Design review of a minibinder against bacterial methylated-DNA--[protein]-cysteine S-methyltransferase

The target is a bacterial methylated-DNA--[protein]-cysteine S-methyltransferase.

Target sequence: MKSNFKTKVYKICSYIPKGKVATYGQLAKLAGKSKAARAVGVFMKNNPDAPIVPCHRVVASDGKLIGYSGVGGIAQKKKMLIDEGVSFKNNKVDLSRSQWIK

Starting binder sequence: EENLEGLTLEELALKLSEAKSVKDLKRIAFQIVKLMIKNNPKYDYSKVSRSDLEDRAEQLMAYLGVDEEEVSGNYEVKFDESLYELIFGDD

Computed backbone of the complex, before any changes:
Amino acid sequence: MKSNFKTKVYKICSYIPKGKVATYGQLAKLAGKSKAARAVGVFMKNNPDAPIVPCHRVVASDGKLIGYSGVGGIAQKKKMLIDEGVSFKNNKVDLSRSQWIK
Amino acid sequence: EENLEGLTLEELALKLSEAKSVKDLKRIAFQIVKLMIKNNPKYDYSKVSRSDLEDRAEQLMAYLGVDEEEVSGNYEVKFDESLYELIFGDD
């Protein structure tokens, strides 16, 4: 059965390890549509299975937290990432230390 | 080749749902993005490049689930908050 882009994005998102993050563009590239980072962003916002599909581990290309559709919003997203061991620098995720290498 | 200029967003959405080829889907998606941007008072359309329009049209195609290897047809575009965030949002 062939999966569509949305399904691939959620599957890849589910593989982001605890303590690591990925960018929207990184997920778009891994899912086969490298120019579709905005679509990935909308999929993360509309994720019906947060936090089981860990959309809180997806951040902007500079490490900024854009939003979280789960309970508690951006503040909860930041708390979850800190609790998981993600490094922050200047109120952004420190990608050099915490970005998933894929 | 059908002229898409002058069509409303609703007319373009109908044509998108009827389209049977990737070429037609791309043309219609491009026109939808173009018109959405022209209609948004926060944007200066004269400063939006064709490449920007093409990139957003590709995002719309990806969002709709268009598979370039197998066009299933009956793609539905809804002009709701999610679509506006796709076209105008930062990420």

All structures and binding outcomes described here are predicted by computation, and none has been measured.

Trial 1 puts lysine in place of Glu69, in a binder loop. The variant is predicted to bind the target about as well as the starting design, which remains the baseline. Neither side chain keeps a lasting contact with the target, which probably explains why reversing the charge matters so little. Elsewhere, the backbone of binder Leu86 gains a hydrogen bond to target Arg38, without evident benefit.

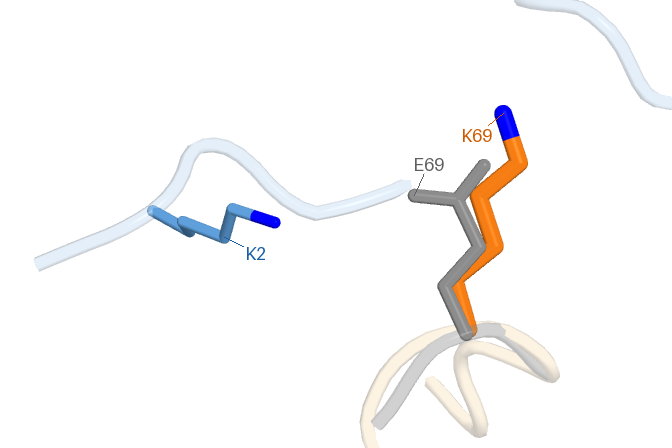
Lysine in place of binder Glu69 near target Lys2, with the old side chain gray, the new one orange and the target's residues blue. The close-ups each come from a single predicted structure, whose polar contacts are dashed; some don't hold up in repeat predictions, and the text doesn't count them.

Trial 2 puts proline in place of Ile87, in the binder's fourth helix. The computed result is far weaker binding. Isoleucine only grazes target Arg38, yet the proline variant cannot be placed reliably on the target. Proline lacks the amide hydrogen a helix needs, so it may distort the segment that presents binder Leu86 and Gly89 to that arginine.

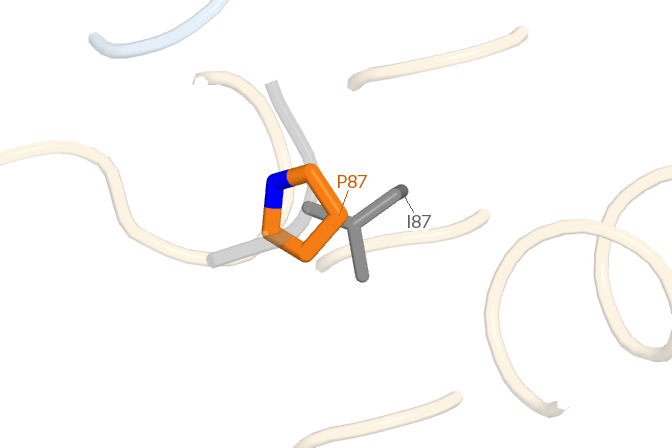
Proline in place of binder Ile87, with no target residue near enough to draw.

Trial 3 puts glutamate in place of Asp67, in a binder loop. It would seem from the prediction that this leaves affinity higher. Aspartate has no lasting target contact, whereas glutamate forms a salt bridge with target Lys33 and a hydrogen bond to the backbone of target Phe5. The charge is unchanged, so the extra methylene probably supplies the reach. The backbones of binder Leu86 and Ile87 also gain hydrogen bonds to target Arg38. Glu67 joins the baseline.

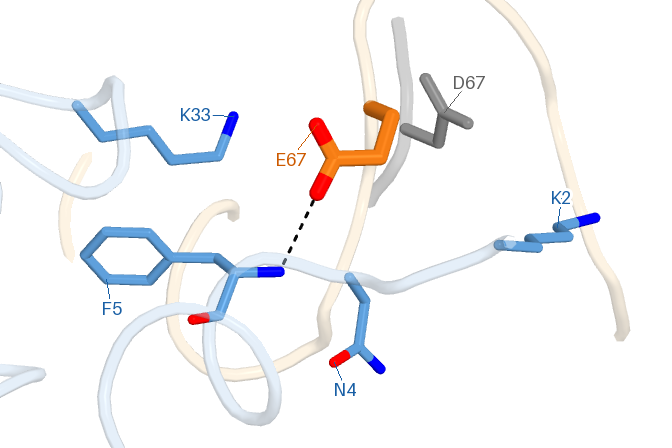
Glutamate in place of binder Asp67, with target Lys2, Asn4, Phe5 and Lys33.

Trial 4 puts serine in place of Gln59, in the binder's third helix. Owing to this substitution, the modelled complex strengthens greatly. Glutamine hydrogen-bonds to the target backbone at Lys35, Arg38 and Ala39 and rests against Ala36 and Arg38. Serine keeps the bond to Arg38 and lies against Arg38 and Ala39.

Nearby, binder Arg56 and Glu58 settle against target Arg38 and Lys35 respectively, while binder Glu85 loses its packing with target Lys45 and binder Ile87 its bond to Arg38. The shorter side chain may let the helix sit more comfortably, outweighing the lost bonds. Ser59 is carried forward with Glu67.

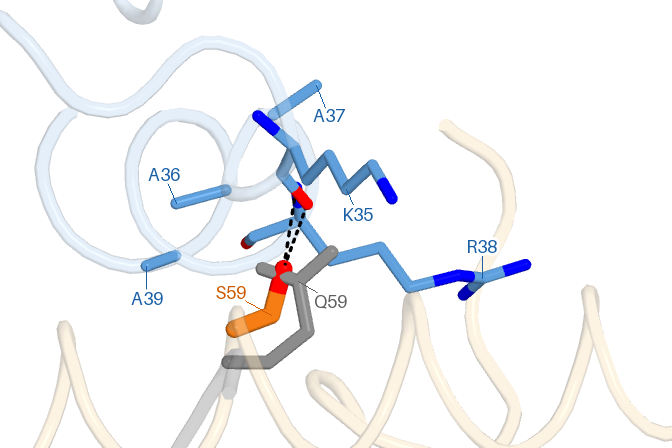
Serine in place of binder Gln59, with target Lys35 through Ala39.

Trial 5 puts glutamate in place of Arg56, also in the binder's third helix. Predicted binding after this substitution is far weaker. Arg56 lies against target Arg38 despite their shared positive charge, so an acid might look like a natural partner, but the variant finds no dependable binding position. Arginines can stack their flat guanidinium groups, and such a contact may be worth more here than opposite charges.

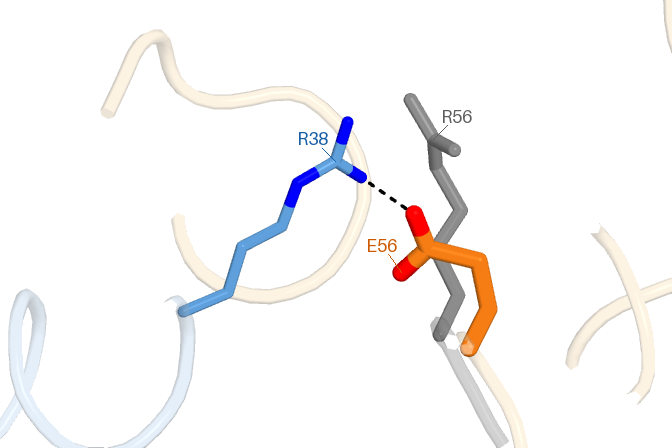
Glutamate in place of binder Arg56, with target Arg38.

Trial 6 puts lysine in place of binder Arg56. Benchmarked against the baseline, the variant ranks far lower for predicted binding. Like arginine, lysine touches target Arg38 and brings a positive charge close to it, so the contacts alone do not explain the drop. Lysine may retain the repulsion while lacking the flat group that compensates for it.

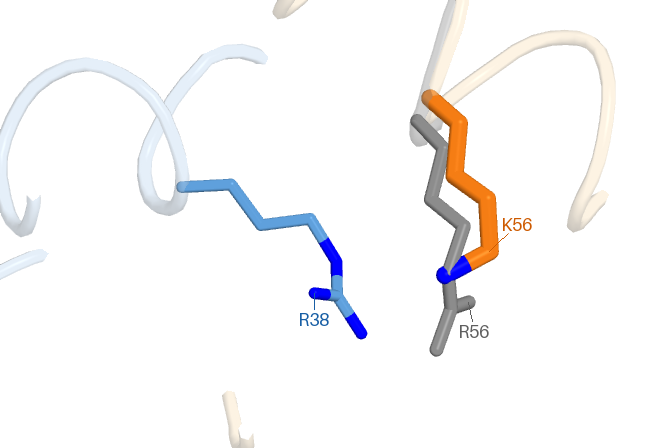
Lysine in place of binder Arg56, with target Arg38.

Trial 7 puts serine in place of Ala62, in the binder's third helix. The variant is predicted to be a much worse binder than the baseline. Both residues sit against target Phe5, and no lost contact accounts for the difference. A plausible cost is that the hydroxyl gives up water to lie beside a nonpolar ring, where alanine's methyl group is well suited.

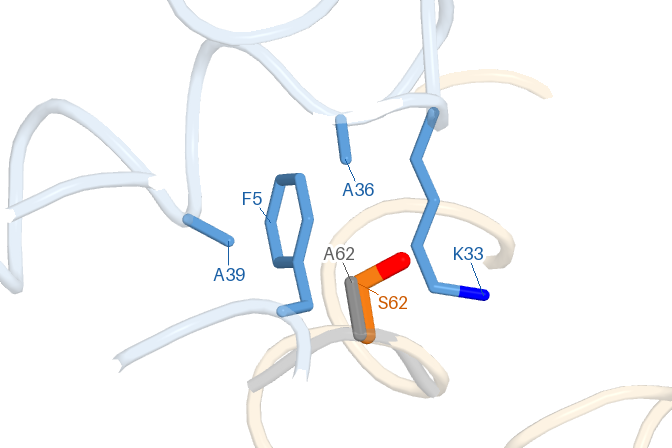
Serine in place of binder Ala62, with target Phe5, Lys33, Ala36 and Ala39.

Trial 8 puts glutamate in place of both Arg56 and Ser59 of the binder. The computation gives much weaker binding for the pair. In the baseline both residues touch target Arg38, with serine bonded to its backbone, whereas the variant's placement is too uncertain to assign contacts. Glu56 alone already has this effect, so the trial says little about Glu59 except that it provides no rescue.

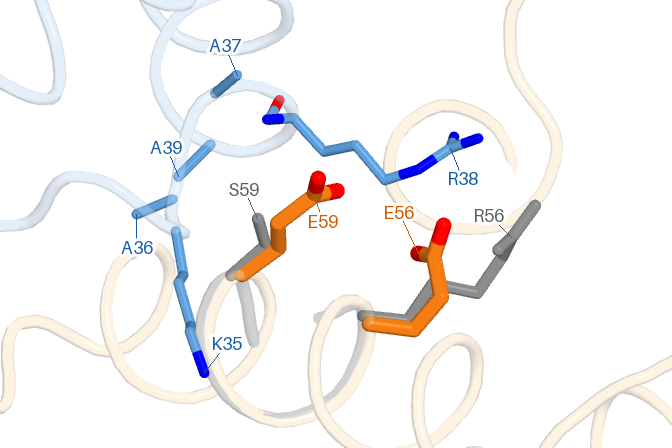
Glutamates in place of binder Arg56 and Ser59, laid onto the earlier design's pose, with target Lys35 through Ala39.

Trial 9 puts lysine in place of Glu81, in the binder's fourth helix. This appears to leave predicted affinity about where it was. Glutamate only brushes target Lys45, and lysine makes no persistent contact. The position seems too peripheral for its charge to count, and the baseline keeps Glu81.

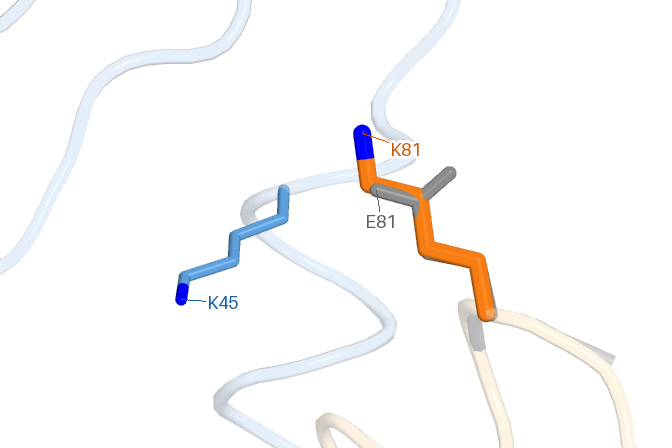
Lysine in place of binder Glu81, with target Lys45.

Trial 10 puts leucine in place of binder Arg56. With this substitution, the modelled complex weakens sharply. Leucine still touches target Arg38 and removes the like-charge pairing, but binder Ser59 loses both its hydrogen bond and its packing with that residue. Binder Ile87 regains its backbone bond to Arg38. Nonpolar contact alone apparently cannot replace arginine, which may also help position its neighbours.

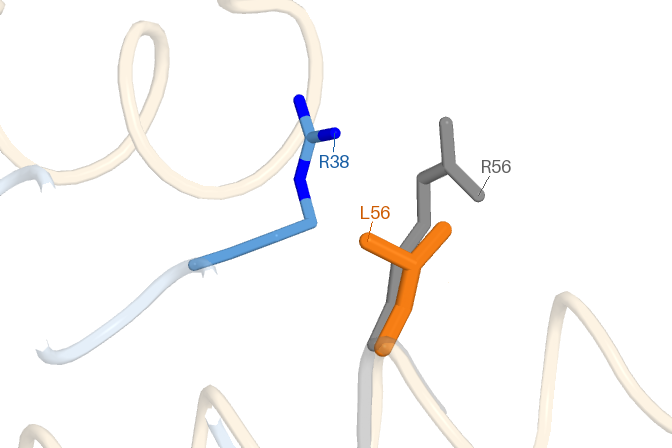
Leucine in place of binder Arg56, with target Arg38.

Trial 11 puts tryptophan in place of binder Arg56. Binding after the change is predicted to be much weaker. The indole lies against target Arg38 and binder Ile87 bonds to the same residue through its backbone, while binder Ser82 loses its hydrogen bond to target Asn46. A flat surface thus seems insufficient too, which suggests that arginine's particular mix of reach, shape and polarity matters.

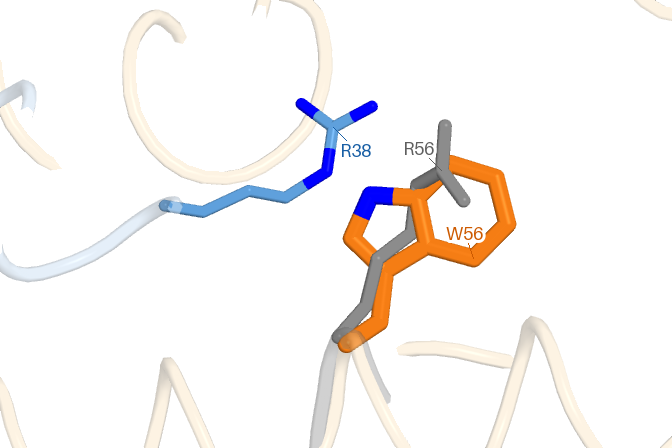
Tryptophan in place of binder Arg56, with target Arg38.

Trial 12 puts glutamine in place of Glu67 in the binder's loop. Set against the baseline, the variant ranks lower for computed binding. Glutamate rests against target Asn4, bonds to the backbone of Phe5 and pairs with Lys33, while glutamine merely skims target Lys2 and Asn4. The two side chains are nearly the same length, so this site probably needs negative charge as well as reach.

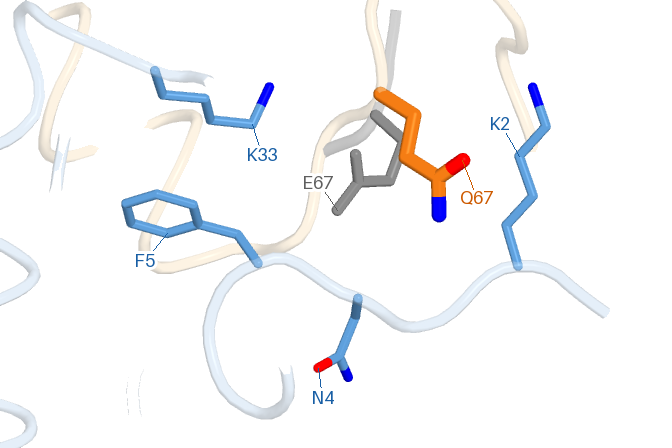
Glutamine in place of binder Glu67, with target Lys2, Asn4, Phe5 and Lys33.

Trial 13 puts glutamine in place of Glu58 and isoleucine in place of Ser59, in the binder's third helix. The variant is expected to be a far poorer binder than the baseline. Glu58 had lain against target Lys35 and Ser59 had bonded to the backbone of target Arg38, but now no trustworthy arrangement emerges. Isoleucine's branched side chain cannot make that bond and may crowd the site, though the lost charge at position 58 could also contribute.

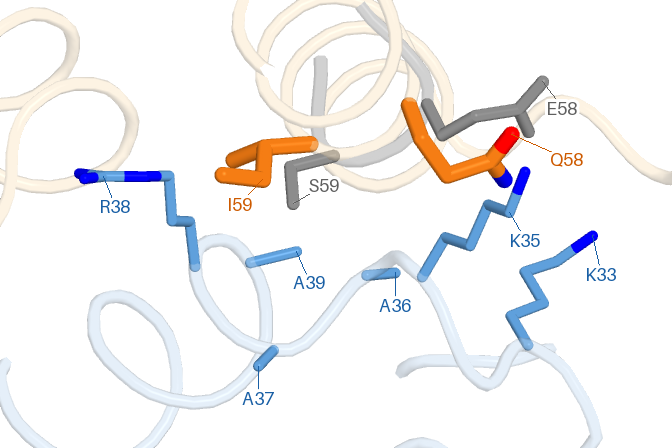
Glutamine in place of binder Glu58 and isoleucine in place of Ser59, laid onto the earlier design's pose, with target Lys33 and Lys35 through Ala39.

Trial 14 puts glutamine in place of binder Arg56 and glutamate in place of binder Ser59. Weaker binding is computed for this pair. Gln56 hydrogen-bonds to target Arg38, and Glu59 bonds to the target backbone at Ala37, Arg38 and Ala39 while touching Ala36 and Arg38. Binder Ile87 regains its backbone bond to Arg38, and binder Glu58 leaves target Lys35.

The loss is milder than in trial 8, which differs only in having glutamate at position 56, so glutamine seems the better tolerated there. The added hydrogen bonds still do not bring the pair level with the baseline.

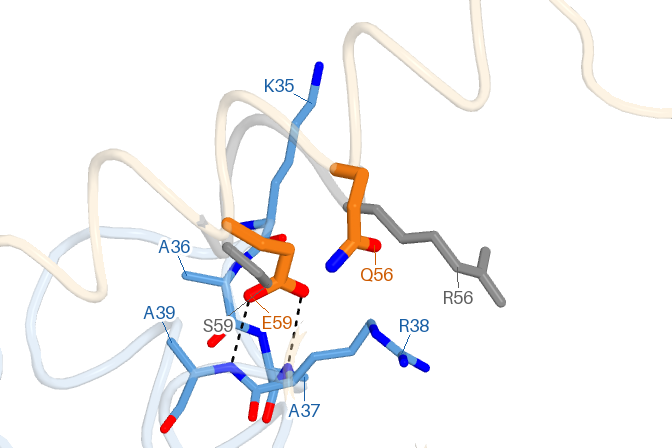
Glutamine in place of binder Arg56 and glutamate in place of Ser59, with target Lys35 through Ala39.

Trial 15 puts isoleucine in place of Tyr63, in the binder's third helix. Modelled affinity would seem to stay about the same. Tyrosine covers target Val42 and Phe43, and isoleucine contacts both along with Ala39, while binder Leu86 loses its packing against target Arg38 and Ala39. This nonpolar patch apparently requires neither the ring nor the hydroxyl. The baseline retains Tyr63.

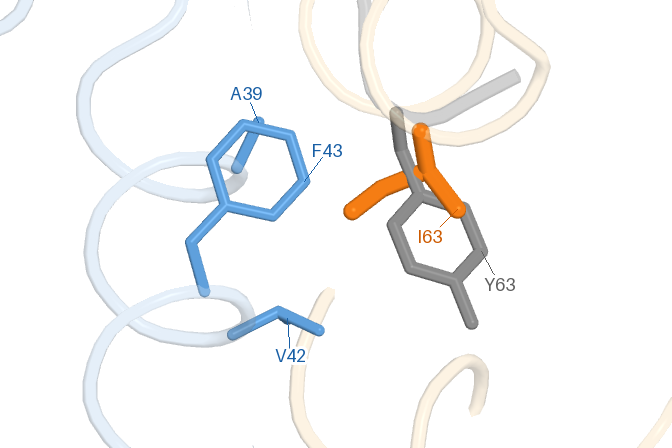
Isoleucine in place of binder Tyr63, with target Ala39, Val42 and Phe43.

Trial 16 puts isoleucine in place of binder Ala62 and methionine in place of binder Tyr63. Owing to the two substitutions, the predicted complex weakens greatly. The original residues meet target Phe5, Val42 and Phe43, whereas the variant has no well-defined position on the target. Since position 63 accepts another nonpolar residue, crowding at position 62 is the likelier cause, but neither substitution is tested alone.

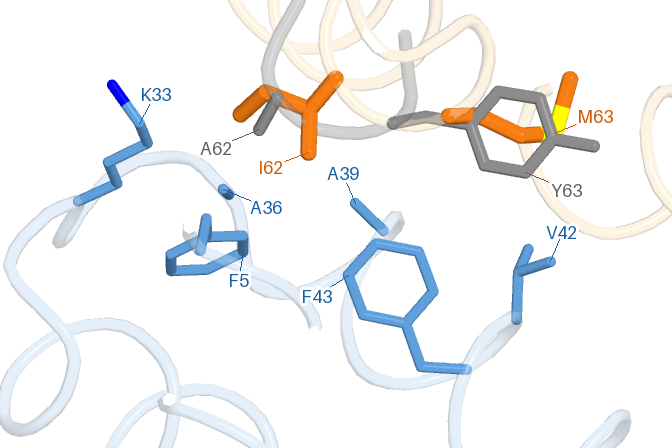
Isoleucine in place of binder Ala62 and methionine in place of Tyr63, with target Phe5, Lys33, Ala36, Ala39, Val42 and Phe43.

Trial 17 puts lysine in place of Asp52 and asparagine in place of Ser59, both in the binder's third helix. Predicted binding after these substitutions is stronger. Position 52 has no lasting target contact before or after. Asparagine extends serine's hydrogen bonding from the backbone of target Arg38 to that of Lys35 and Ala39, and nestles against Ala36 and Arg38. Binder Asp91 gains a salt bridge with target Arg38, while binder Glu58 loses contact with target Lys35.

Asparagine makes the same contacts as the original glutamine, perhaps with a better fit because it is shorter. Lys52 may contribute indirectly, however, so the gain belongs to the pair, and both enter the baseline.

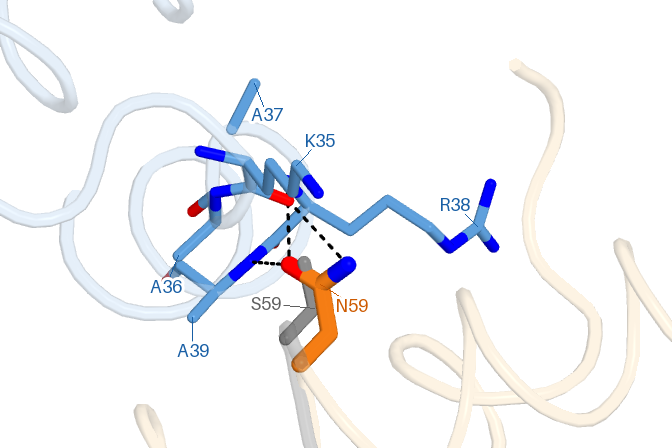
Asparagine in place of binder Ser59, with target Lys35 through Ala39.

Trial 18 puts alanine in place of binder Asn59. Compared with the baseline, the variant ranks far lower for predicted binding. Alanine still touches target Arg38 but makes none of asparagine's hydrogen bonds, and binder Glu67 also loses its bond to the backbone of target Phe5. Small size alone seems inadequate at position 59 without a polar group to engage the target's main chain.

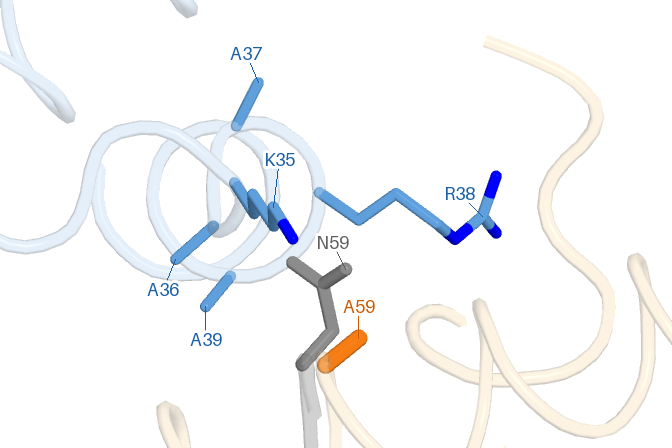
Alanine in place of binder Asn59, with target Lys35 through Ala39.

Trial 19 puts glycine in place of binder Glu67. The variant is predicted to bind the target far less well than the baseline. Glycine removes the carboxylate that engages target Lys33 and the backbone of Phe5, and the binder's placement becomes uncertain. Added loop flexibility may explain why the loss is larger than with glutamine, although the two trials start from different baselines.

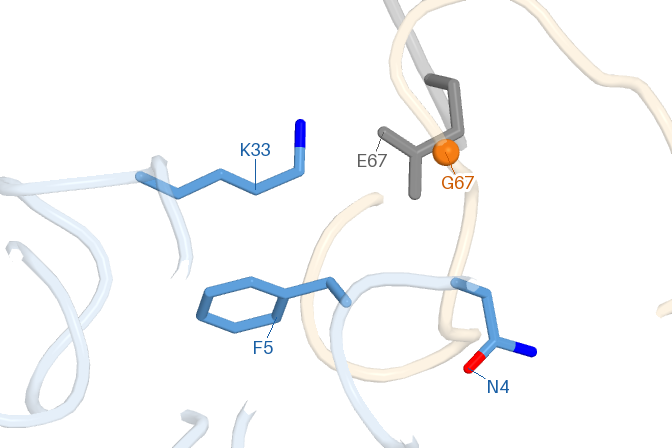
Glycine in place of binder Glu67, with target Asn4, Phe5 and Lys33.

The best design overall comes from trial 17, with lysine in place of Asp52, asparagine in place of Gln59 and glutamate in place of Asp67. It is predicted to bind far better than the starting design, and its interface is modelled with confidence.

Final binder sequence: EENLEGLTLEELALKLSEAKSVKDLKRIAFQIVKLMIKNNPKYDYSKVSRSKLEDRAENLMAYLGVEEEEVSGNYEVKFDESLYELIFGDD

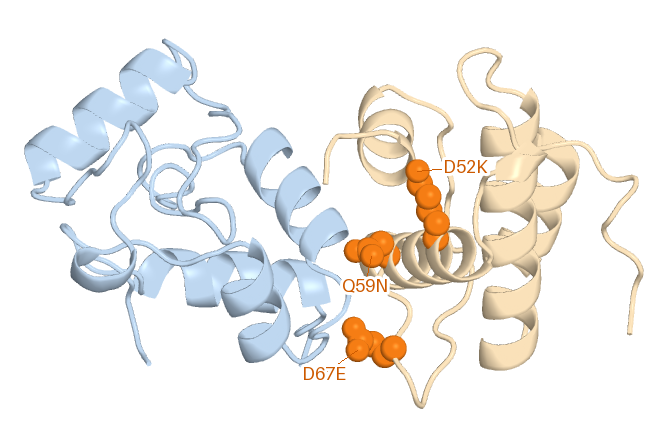
The whole final complex, with the target pale blue, the binder pale orange and the side chains that differ from the start as orange spheres.

The predictions favor a binder that surrounds target Arg38 and hydrogen-bonds to the neighbouring backbone from Lys35 to Ala39. Binder position 59 does best with a short polar side chain, either serine or, in the best design and alongside Lys52, asparagine. Position 56 favors arginine despite the like charge facing it. Position 67 favors glutamate, which has both the length and the charge to engage target Lys33 and the backbone of Phe5. On the nonpolar side, alanine at binder position 62 suits target Phe5, and tyrosine or isoleucine at position 63 covers target Val42 and Phe43.

The remaining contacts come from positions that no substitution tests. Binder Leu86 lies against target Arg38, Ala39 and Val42, while binder Asp91 and the backbones of Leu86 and Gly89 give that arginine polar partners. Binder Ser82, Glu85 and the backbone of Val66 engage target Asn46, Lys45 and Lys33 respectively.

The predictions argue against replacing binder Arg56 on charge grounds, putting proline at position 87, and shortening or neutralizing Glu67. They also disfavor a nonpolar residue at position 59, serine at position 62 and, less certainly, added bulk there. Charge reversals at the peripheral binder positions 69 and 81 make little predicted difference.